The target is the phage head closure protein from Ileibacterium valens.

Target sequence: MEIALLNQRILIQLRTAFTDELGNHGSTWEDYYSCAATISNESGAPNQTAGIYENPAEIAFTIRYCKAALGIDPMLHRVVFNNQNYQILTVDHQSYKGDWIKISCKKEPA

Starting minibinder sequence: DDEFEELFRQMERAWKNGKPEEATKIAVKLLKLLAKNDDDDDDSEKDYKYFQRVRYVLRKYRKYIEYQEEKAKNQ

Computed backbone of the complex, before any changes:
């Protein structure tokens, strides 16, 4: 039985790449958007691809549709919730007529 | 607004002139400005195109940095 956590506050951060004065490359995380989300556990079947175990989404953050969500990109953003960082795997519109967006994530290693 | 479009032009100029770090800094500003404006009266297709272009600049620069880091490891 899945457990959904309603009205939880999440922080979406943007990864900004840079090159410093010494030529070293790096990135920083900046706050992008904070909002309420419904949090649900994902249960995925193992990937059938031979040789490599692909890790399916572990958790989903469903948020109200807003302009900020148009900017969310799996390559550029992450979700922070309960002092844990989550890598975004997909950003999906749940319904064409609905105002909800589902952000499917997996937990980042500590 | 004229200020947003001026910044967008500045991002494009920096990008085309081979100054991707400057373009990326402007792109971050533009992304945040687009995100703050949640007025439903705006043309969402126009905003979507701006988001697409800004995200494109950010993704390309990140891929460039990752490529440079990979080359440095192979030297």

All structures and outcomes here are computed predictions, and none has been measured in an experiment.

Q: What happens when the binder's Leu31 goes to Glu, Arg62 to Gln and Glu66 to Lys?

A: Leu31, in helix 2, rests on the target's Leu14 and Tyr32. In helix 3, Arg62 meets target Arg15 and Met75, and Glu66 grazes Met75. The variant scores level with the starting design, which remains the template. Glu31 keeps both contacts, while Gln62 touches only Arg15. Any relief from separating two positive charges may be offset by the other substitutions.

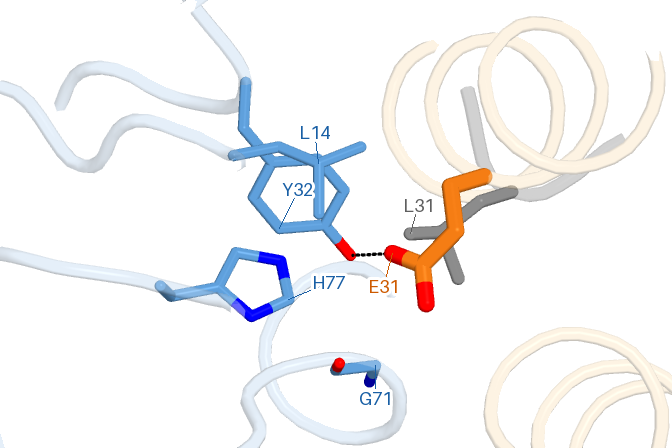
Leu31 to Glu, with the old side chain gray, the new one orange, and target Leu14, Tyr32, Gly71 and His77 blue. Only one of the repeated predictions is pictured each time, with dashes for its possible hydrogen bonds; only those that persist from model to model count as bonds in the text.

Q: What about Val28 to His, Leu31 to Ala and Arg62 to Met?

A: Val28, in helix 2, touches target Leu14 and Thr16, Leu31 covers Leu14 and Tyr32, and Arg62 meets Arg15 and Met75. Predicted binding is essentially unchanged, so the template stays. His28 hydrogen-bonds to the target's Arg15 backbone and Met62 adds Ala17, but little Ala31 hardly reaches its partners. Gains and losses may cancel.

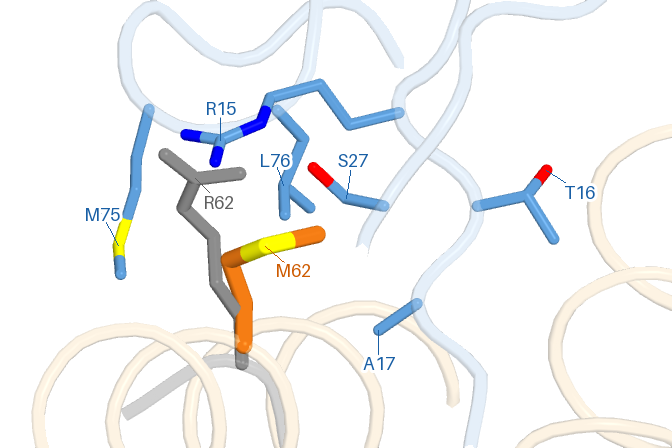
Arg62 to Met beside target Arg15, Ala17 and Met75.

Q: How do Glu21 to His and Leu58 to Val fare?

A: Glu21, in helix 2, lies against target Thr19, and Leu58, in helix 3, against Leu76. The pair is predicted to weaken binding. His21 adds target Phe18 and a hydrogen bond to the Thr19 backbone, and Val58 still reaches Leu76, but other binder residues lose contacts with Leu14, Ala17 and His25. Valine, shorter and less suited to a helix, may seat the binder less well.

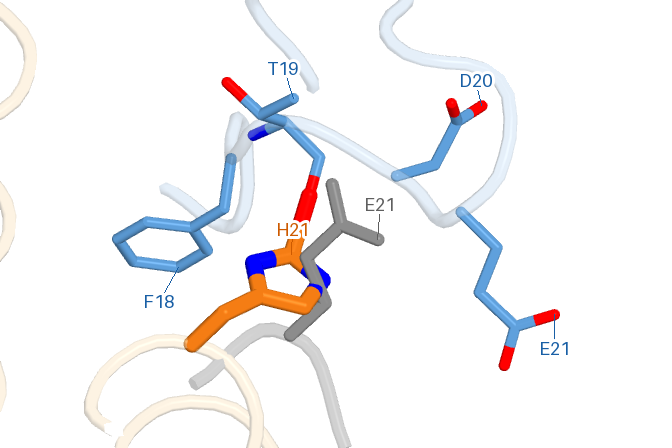
Glu21 to His near target Phe18 and Thr19.

Q: What follows from Leu34 to Ala with Arg59 to Ile?

A: Leu34, in helix 2, skims target Lys67. Arg59, in helix 3, forms a salt bridge with target Asp73 and lies on Met75 and Leu76. The variant roughly ties with the template and is not kept. Ile59 touches the same three residues without a charge, suggesting that the salt bridge is dispensable.

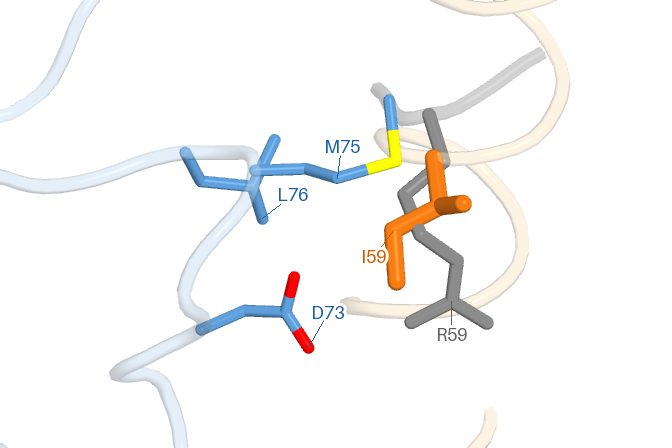
Arg59 to Ile against target Asp73, Met75 and Leu76.

Q: What do Leu31 to Gln, Asp42 to Tyr and Arg55 to Phe do?

A: Leu31 covers target Leu14 and Tyr32, and the binder's loop residue Asp42 pairs with Lys67. Arg55, in helix 3, pairs with target Asp73 and touches Gly71 and Leu76. This variant scores below the template. Gln31 keeps its partners, Tyr42 moves to target Tyr65, and Phe55 spreads toward Leu14, Tyr32 and His77. The new packing may not repay the loss of both salt bridges.

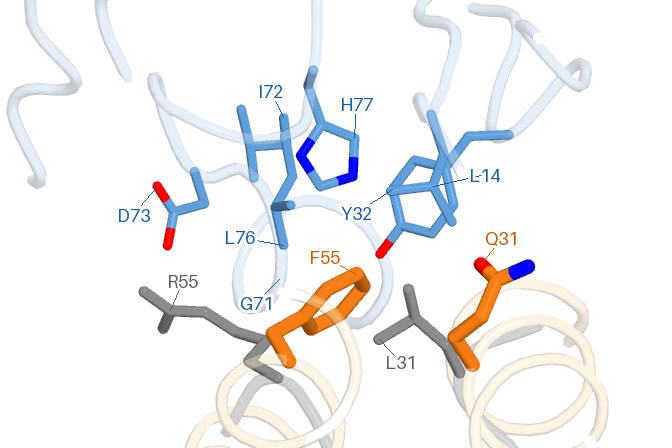
Arg55 to Phe and Leu31 to Gln among target Leu14, Tyr32, Asp73 and Leu76.

Q: And Arg62 to Gln, Lys63 to Leu and Ile65 to Val, all in helix 3?

A: Arg62 sits by target Arg15 and Met75, Lys63 on Met75, and Ile65 on Ala17 and His25. The combination is predicted to strengthen binding and becomes the template. Those contacts persist, Val65 adds target Gly26, and the binder's Glu66 now pairs with Arg15. Less positive charge near Arg15 and a greasier neighbor for Met75 may help, though no substitution can be credited alone.

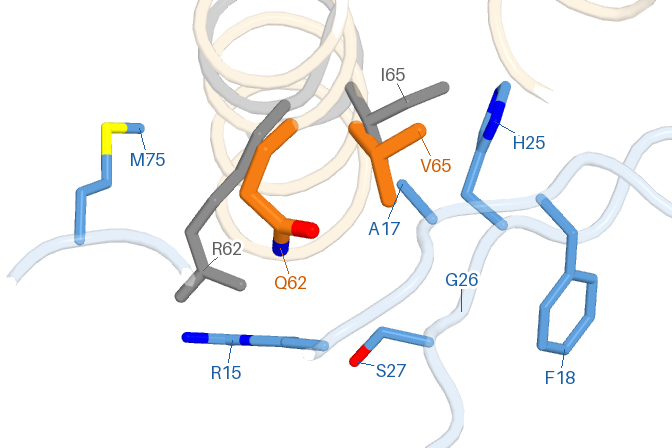
Arg62 to Gln and Ile65 to Val near target Arg15, Ala17, His25 and Gly26.

Q: What is the effect of Ala35 to Phe plus Arg59 to Val?

A: Ala35, in helix 2, nestles against target Tyr32 and Ala68, while Arg59 spans Asp73, Met75 and Leu76. Predicted binding weakens. Phe35 adds target Lys67, the binder's Asp47 stops packing against that lysine, and Val59 loses Asp73 altogether. The ring may crowd its site, or valine may be too short.

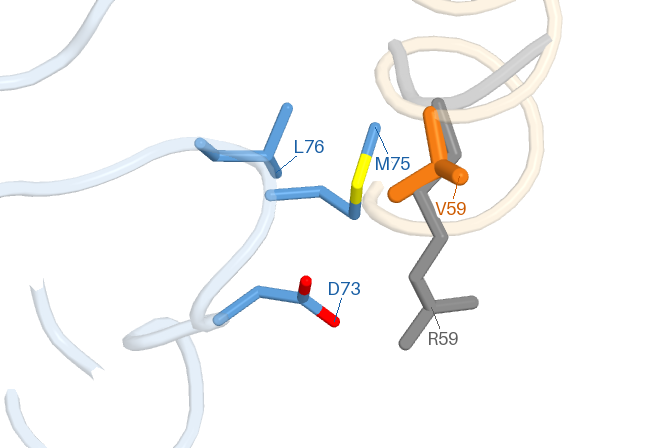
Arg59 to Val beside target Asp73, Met75 and Leu76.

Q: How does a variant with Asn37 to Ile, Leu58 to Ile and Gln68 to Met compare?

A: Asn37, in a loop, brushes target Lys67. Leu58 touches target Leu76, and Gln68, in helix 3, touches His25. The variant scores below the template. Each new residue keeps its partner, but binder Arg59 loses Leu76 and Val65 loses Gly26. Branching close to the backbone at position 58 may disturb nearby packing, as suspected for valine.

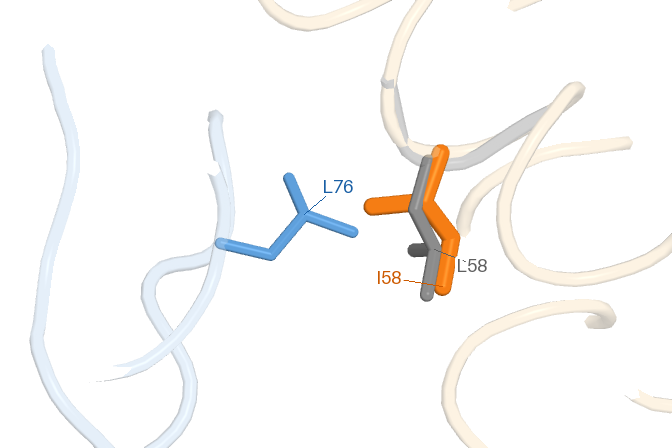
Leu58 to Ile next to target Leu76.

Q: What if Leu31 goes to Met and Gln62 back to Arg?

A: Leu31 contacts target Leu14 and Tyr32, and Gln62 contacts Arg15 and Met75. The prediction hardly moves, and the template is retained. Met31 adds target Gly71. Arg62 again faces the like charge of Arg15 but hydrogen-bonds to the Met75 backbone, so new contacts may balance the repulsion.

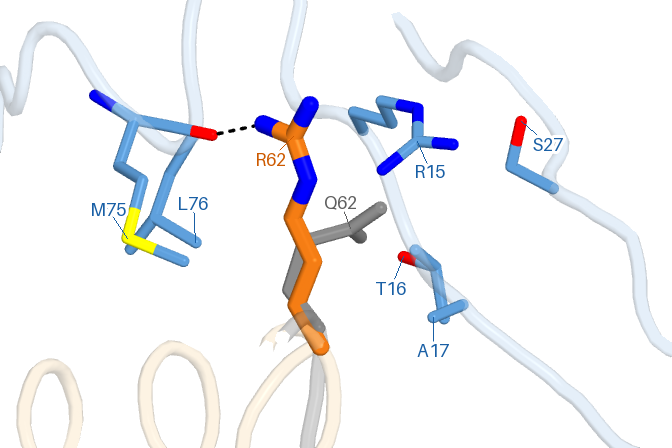
Gln62 to Arg near target Arg15 and Met75.

Q: What comes of Tyr61 to Trp and Glu66 to Trp?

A: Tyr61, in helix 3, lies on target Ala17 and Phe18 and hydrogen-bonds to Thr19, while Glu66 pairs with Arg15. Together the substitutions are predicted to weaken binding. Trp61 retains only Ala17, and Trp66 finds no lasting partner. Losing both polar links is a likely cause.

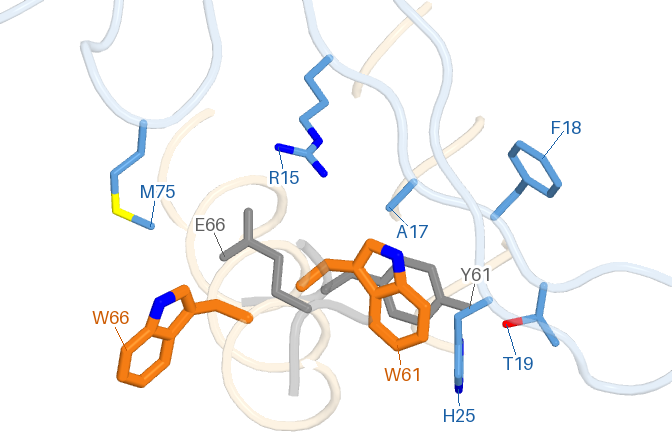
Tyr61 to Trp and Glu66 to Trp with target Arg15, Ala17, Phe18 and Thr19.

Q: How about Ser44 to Asp and Glu66 to Asp?

A: Ser44, early in helix 3, has no stable contact with the target, and Glu66 pairs with target Arg15. The variant scores above the template and replaces it. Asp44 forms a salt bridge with target Lys67 and a hydrogen bond with Tyr65. Asp66 holds on to Arg15, while binder Gln62 gains Ala17 and Leu76. Either the new charge pair or a closer fit around the shorter acid could be responsible.

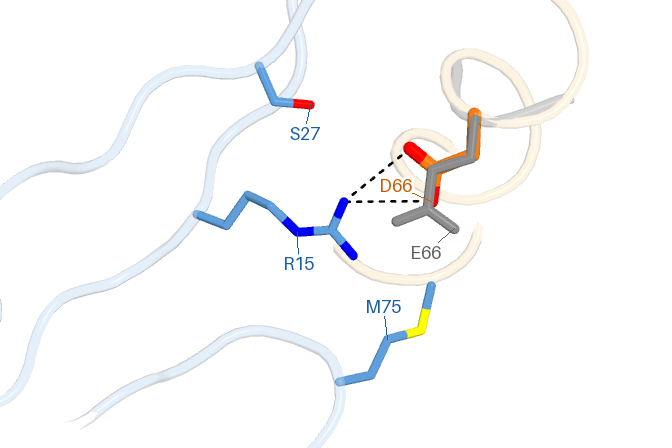
Glu66 to Asp beside target Arg15, Ser27 and Met75.

Q: Where do Leu31 to Lys and Asp47 to Pro lead?

A: Leu31 rests on target Leu14 and Tyr32, and Asp47, in helix 3, pairs with Lys67. Predicted binding falls sharply. The binder shifts on the target, Lys31 trades Tyr32 for Gly71, and binder Phe51 loses Lys67 and Leu70. Proline removes the salt bridge and probably distorts the helix, though the lysine may contribute too.

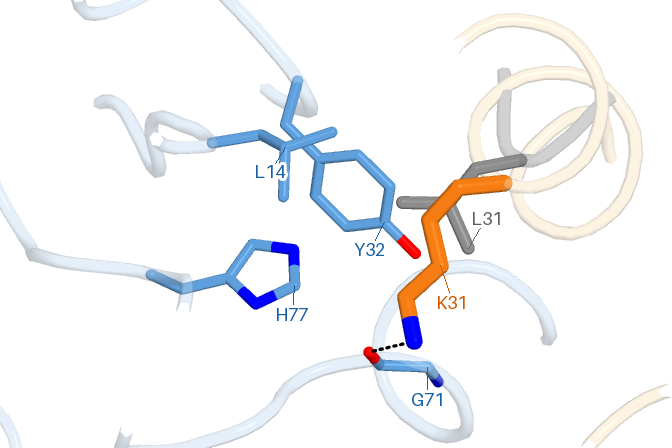
Leu31 to Lys among target Leu14, Tyr32 and Gly71.

Q: What happens with Glu21 to Lys, Asp42 to Glu and Leu58 to Asn?

A: Glu21 hydrogen-bonds to the target's Thr19 backbone, Asp42 now only grazes Lys67, and Leu58 leans on Leu76. This variant scores far below the template. Lys21 loses the hydrogen bond, Glu42 changes little, Asn58 scarcely reaches Leu76, and binder Arg59 stops packing against Asp73 and Leu76. A small polar residue plausibly leaves the hydrophobic Leu76 poorly covered.

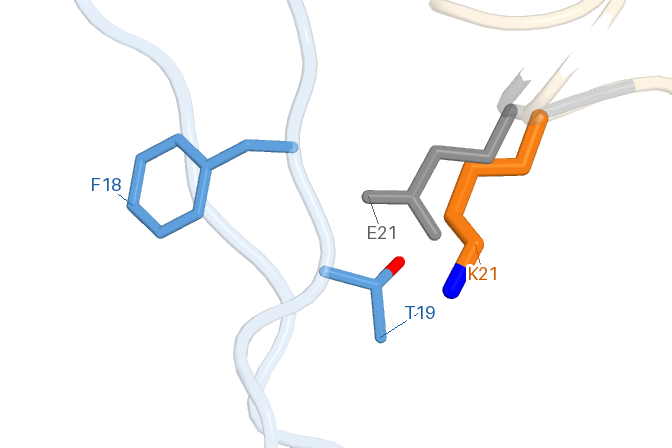
Glu21 to Lys near target Phe18 and Thr19.

Q: How do Leu31 to Met and Tyr61 to Phe compare with the template?

A: Leu31 touches target Leu14 and Tyr32, while Tyr61 touches Ala17 and hydrogen-bonds to Thr19. The two designs score about the same, so the template stands. Met31 again adds target Gly71, and Phe61 exchanges the hydrogen bond for contact with Phe18. Extra packing may make up for the missing hydroxyl.

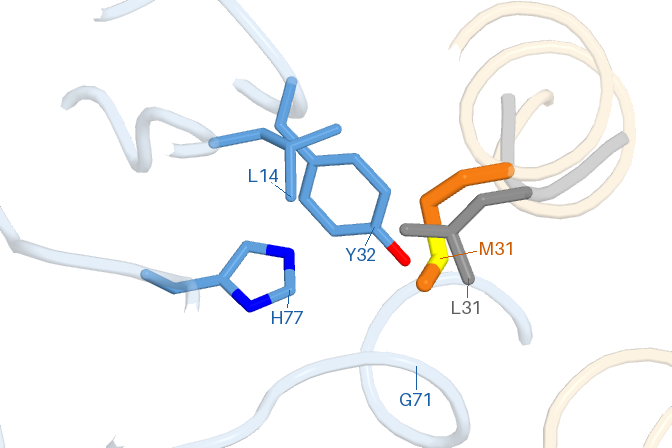
Leu31 to Met with target Leu14, Tyr32 and Gly71.

Q: What do Arg55 to Leu and Ala72 to Glu bring?

A: Arg55 lies on target Gly71 and pairs with Asp73, whereas Ala72, late in helix 3, has no regular partner. Binding is predicted to strengthen, and this variant becomes the template. Leu55 keeps Gly71 without the salt bridge. Glu72 hydrogen-bonds to the side chain and backbone of target His25, and binder Glu69 gains Gly26. Anchoring the helix end is a plausible reason, but the two effects are not separated.

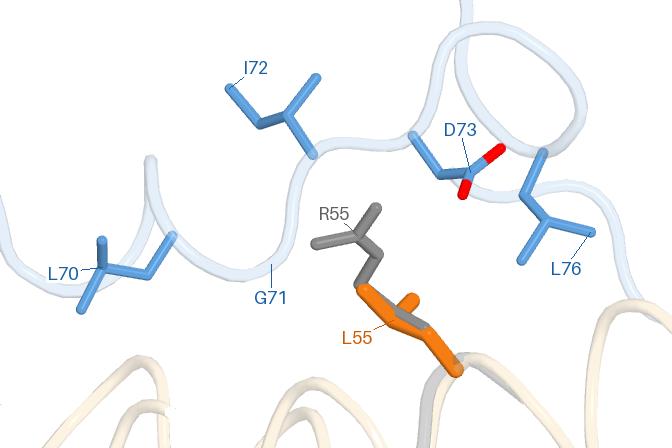
Arg55 to Leu near target Gly71 and Asp73.

Q: What about Leu55 to Tyr with Gln62 to Leu?

A: Leu55 touches target Gly71. Gln62 sits among target Arg15, Ala17, Met75 and Leu76, hydrogen-bonding to Ser27 and the Ala17 backbone. The pair is predicted to weaken binding greatly. Tyr55 gains hydrogen bonds to target Gly71 and His77, but Leu62 cannot make glutamine's, and binder Phe51, Leu58 and Arg59 each lose packing. The lost bonds, crowding by the ring, or both may explain it.

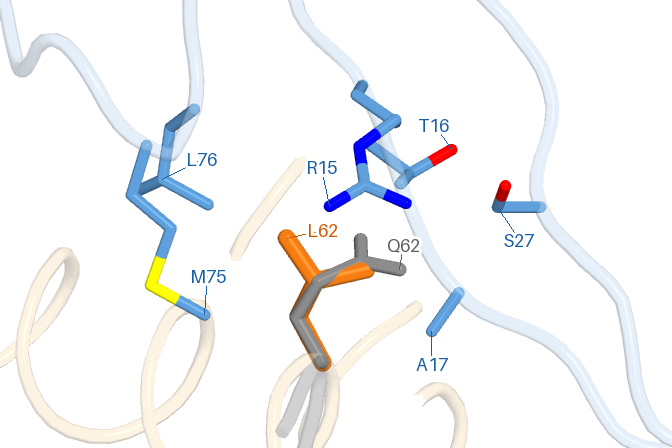
Gln62 to Leu among target Arg15, Ala17, Ser27 and Met75.

Q: How do Phe51 to Tyr, Tyr64 to Gln and Asp66 to Trp fare?

A: In helix 3, Phe51 covers target Lys67, Leu70 and Gly71, Tyr64 skims His25, and Asp66 pairs with Arg15. The result scores below the template. Tyr51 adds a hydrogen bond to the Lys67 backbone, Gln64 loses touch, and Trp66 lies on Arg15 and Met75. The missing salt bridge is a reasonable suspect, as in the earlier Trp66 variant.

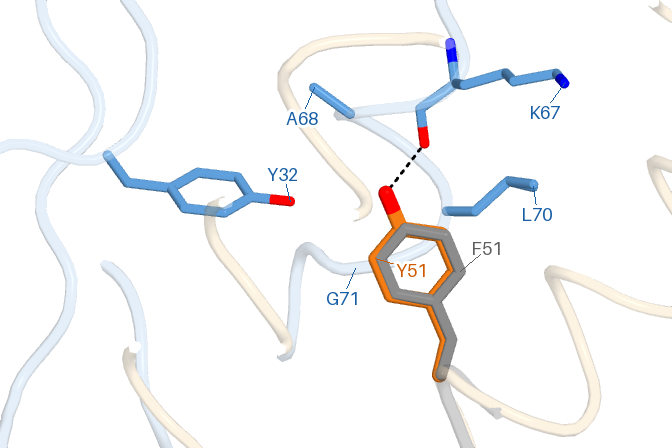
Phe51 to Tyr against target Lys67, Leu70 and Gly71.

Q: What results from Asp41 to His, Phe51 to Ser and Val65 to Gln?

A: Asp41, in the loop, has no settled contact. Phe51 covers target Lys67, Leu70 and Gly71, and Val65 meets Ala17, His25 and Gly26. Weaker binding is predicted. The new residues hydrogen-bond to target Lys67, Leu70 and His25 respectively, yet Ser51 keeps only Leu70 and Gln65 loses Gly26. These bonds apparently cannot replace the nonpolar packing.

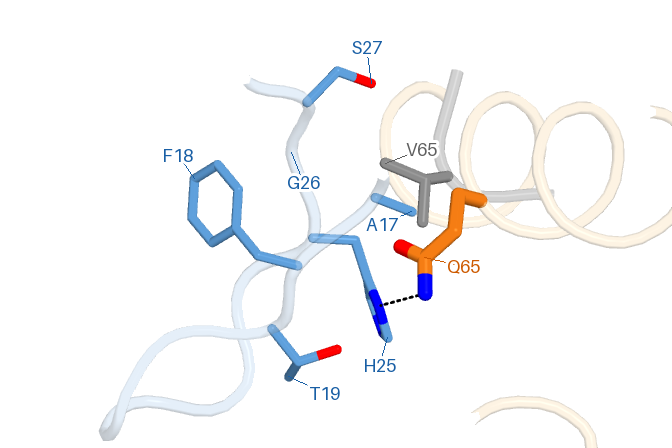
Val65 to Gln beside target Ala17, His25 and Gly26.

Q: What is the effect of Met11 to Ser, Leu58 to Met and Gln68 to Met?

A: Met11, in helix 1, makes no consistent target contact, while Leu58 touches target Leu76 and Gln68 touches His25. The variant scores on a par with the template and is not adopted. Met58 reaches target Leu14 as well as Leu76, and Met68 keeps His25, but binder Asp44 loses its salt bridge. Flexible, nonpolar methionine seems an adequate stand-in for leucine.

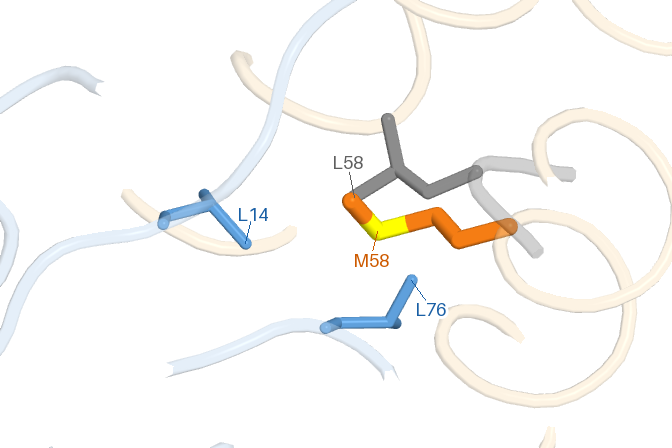
Leu58 to Met with target Leu14 and Leu76.

The best design overall combines Ser44 to Asp, Arg55 to Leu, Arg62 to Gln, Lys63 to Leu, Ile65 to Val, Glu66 to Asp and Ala72 to Glu. It scores far above the start, and its interface is predicted with confidence.

Final sequence: DDEFEELFRQMERAWKNGKPEEATKIAVKLLKLLAKNDDDDDDDEKDYKYFQRVLYVLRKYQLYVDYQEEKEKNQ

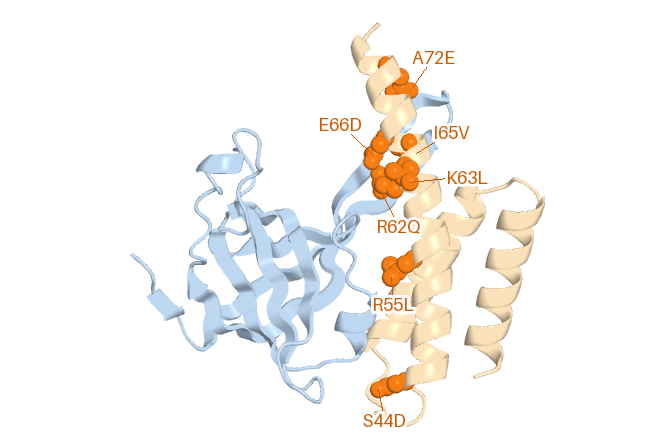
The final complex, with the target pale blue, the binder pale orange and the side chains that differ from the start as orange spheres.

Because substitutions come in groups, the lessons for single positions are inferences. The predictions favor a nonpolar center, with binder Leu31 on target Leu14 and Tyr32, Phe51 on Leu70 and Gly71, Leu55 on Gly71, leucine or methionine at 58 on Leu76, Leu63 on Met75, and Val65 on Ala17 and His25. Around it they favor binder acids at 44 and 47 for target Lys67, at 66 for Arg15 and at 72 for His25, along with Gln62 bonding to Ala17 and Ser27 and tyrosine or phenylalanine at 61. Binder position 31 tolerates several side chains, and salt bridges to target Asp73 appear optional. The predictions disfavor variants with aromatic rings at 55, tryptophan at 61 or 66, serine at 51, leucine at 62, proline at 47, or valine, isoleucine or asparagine at 58.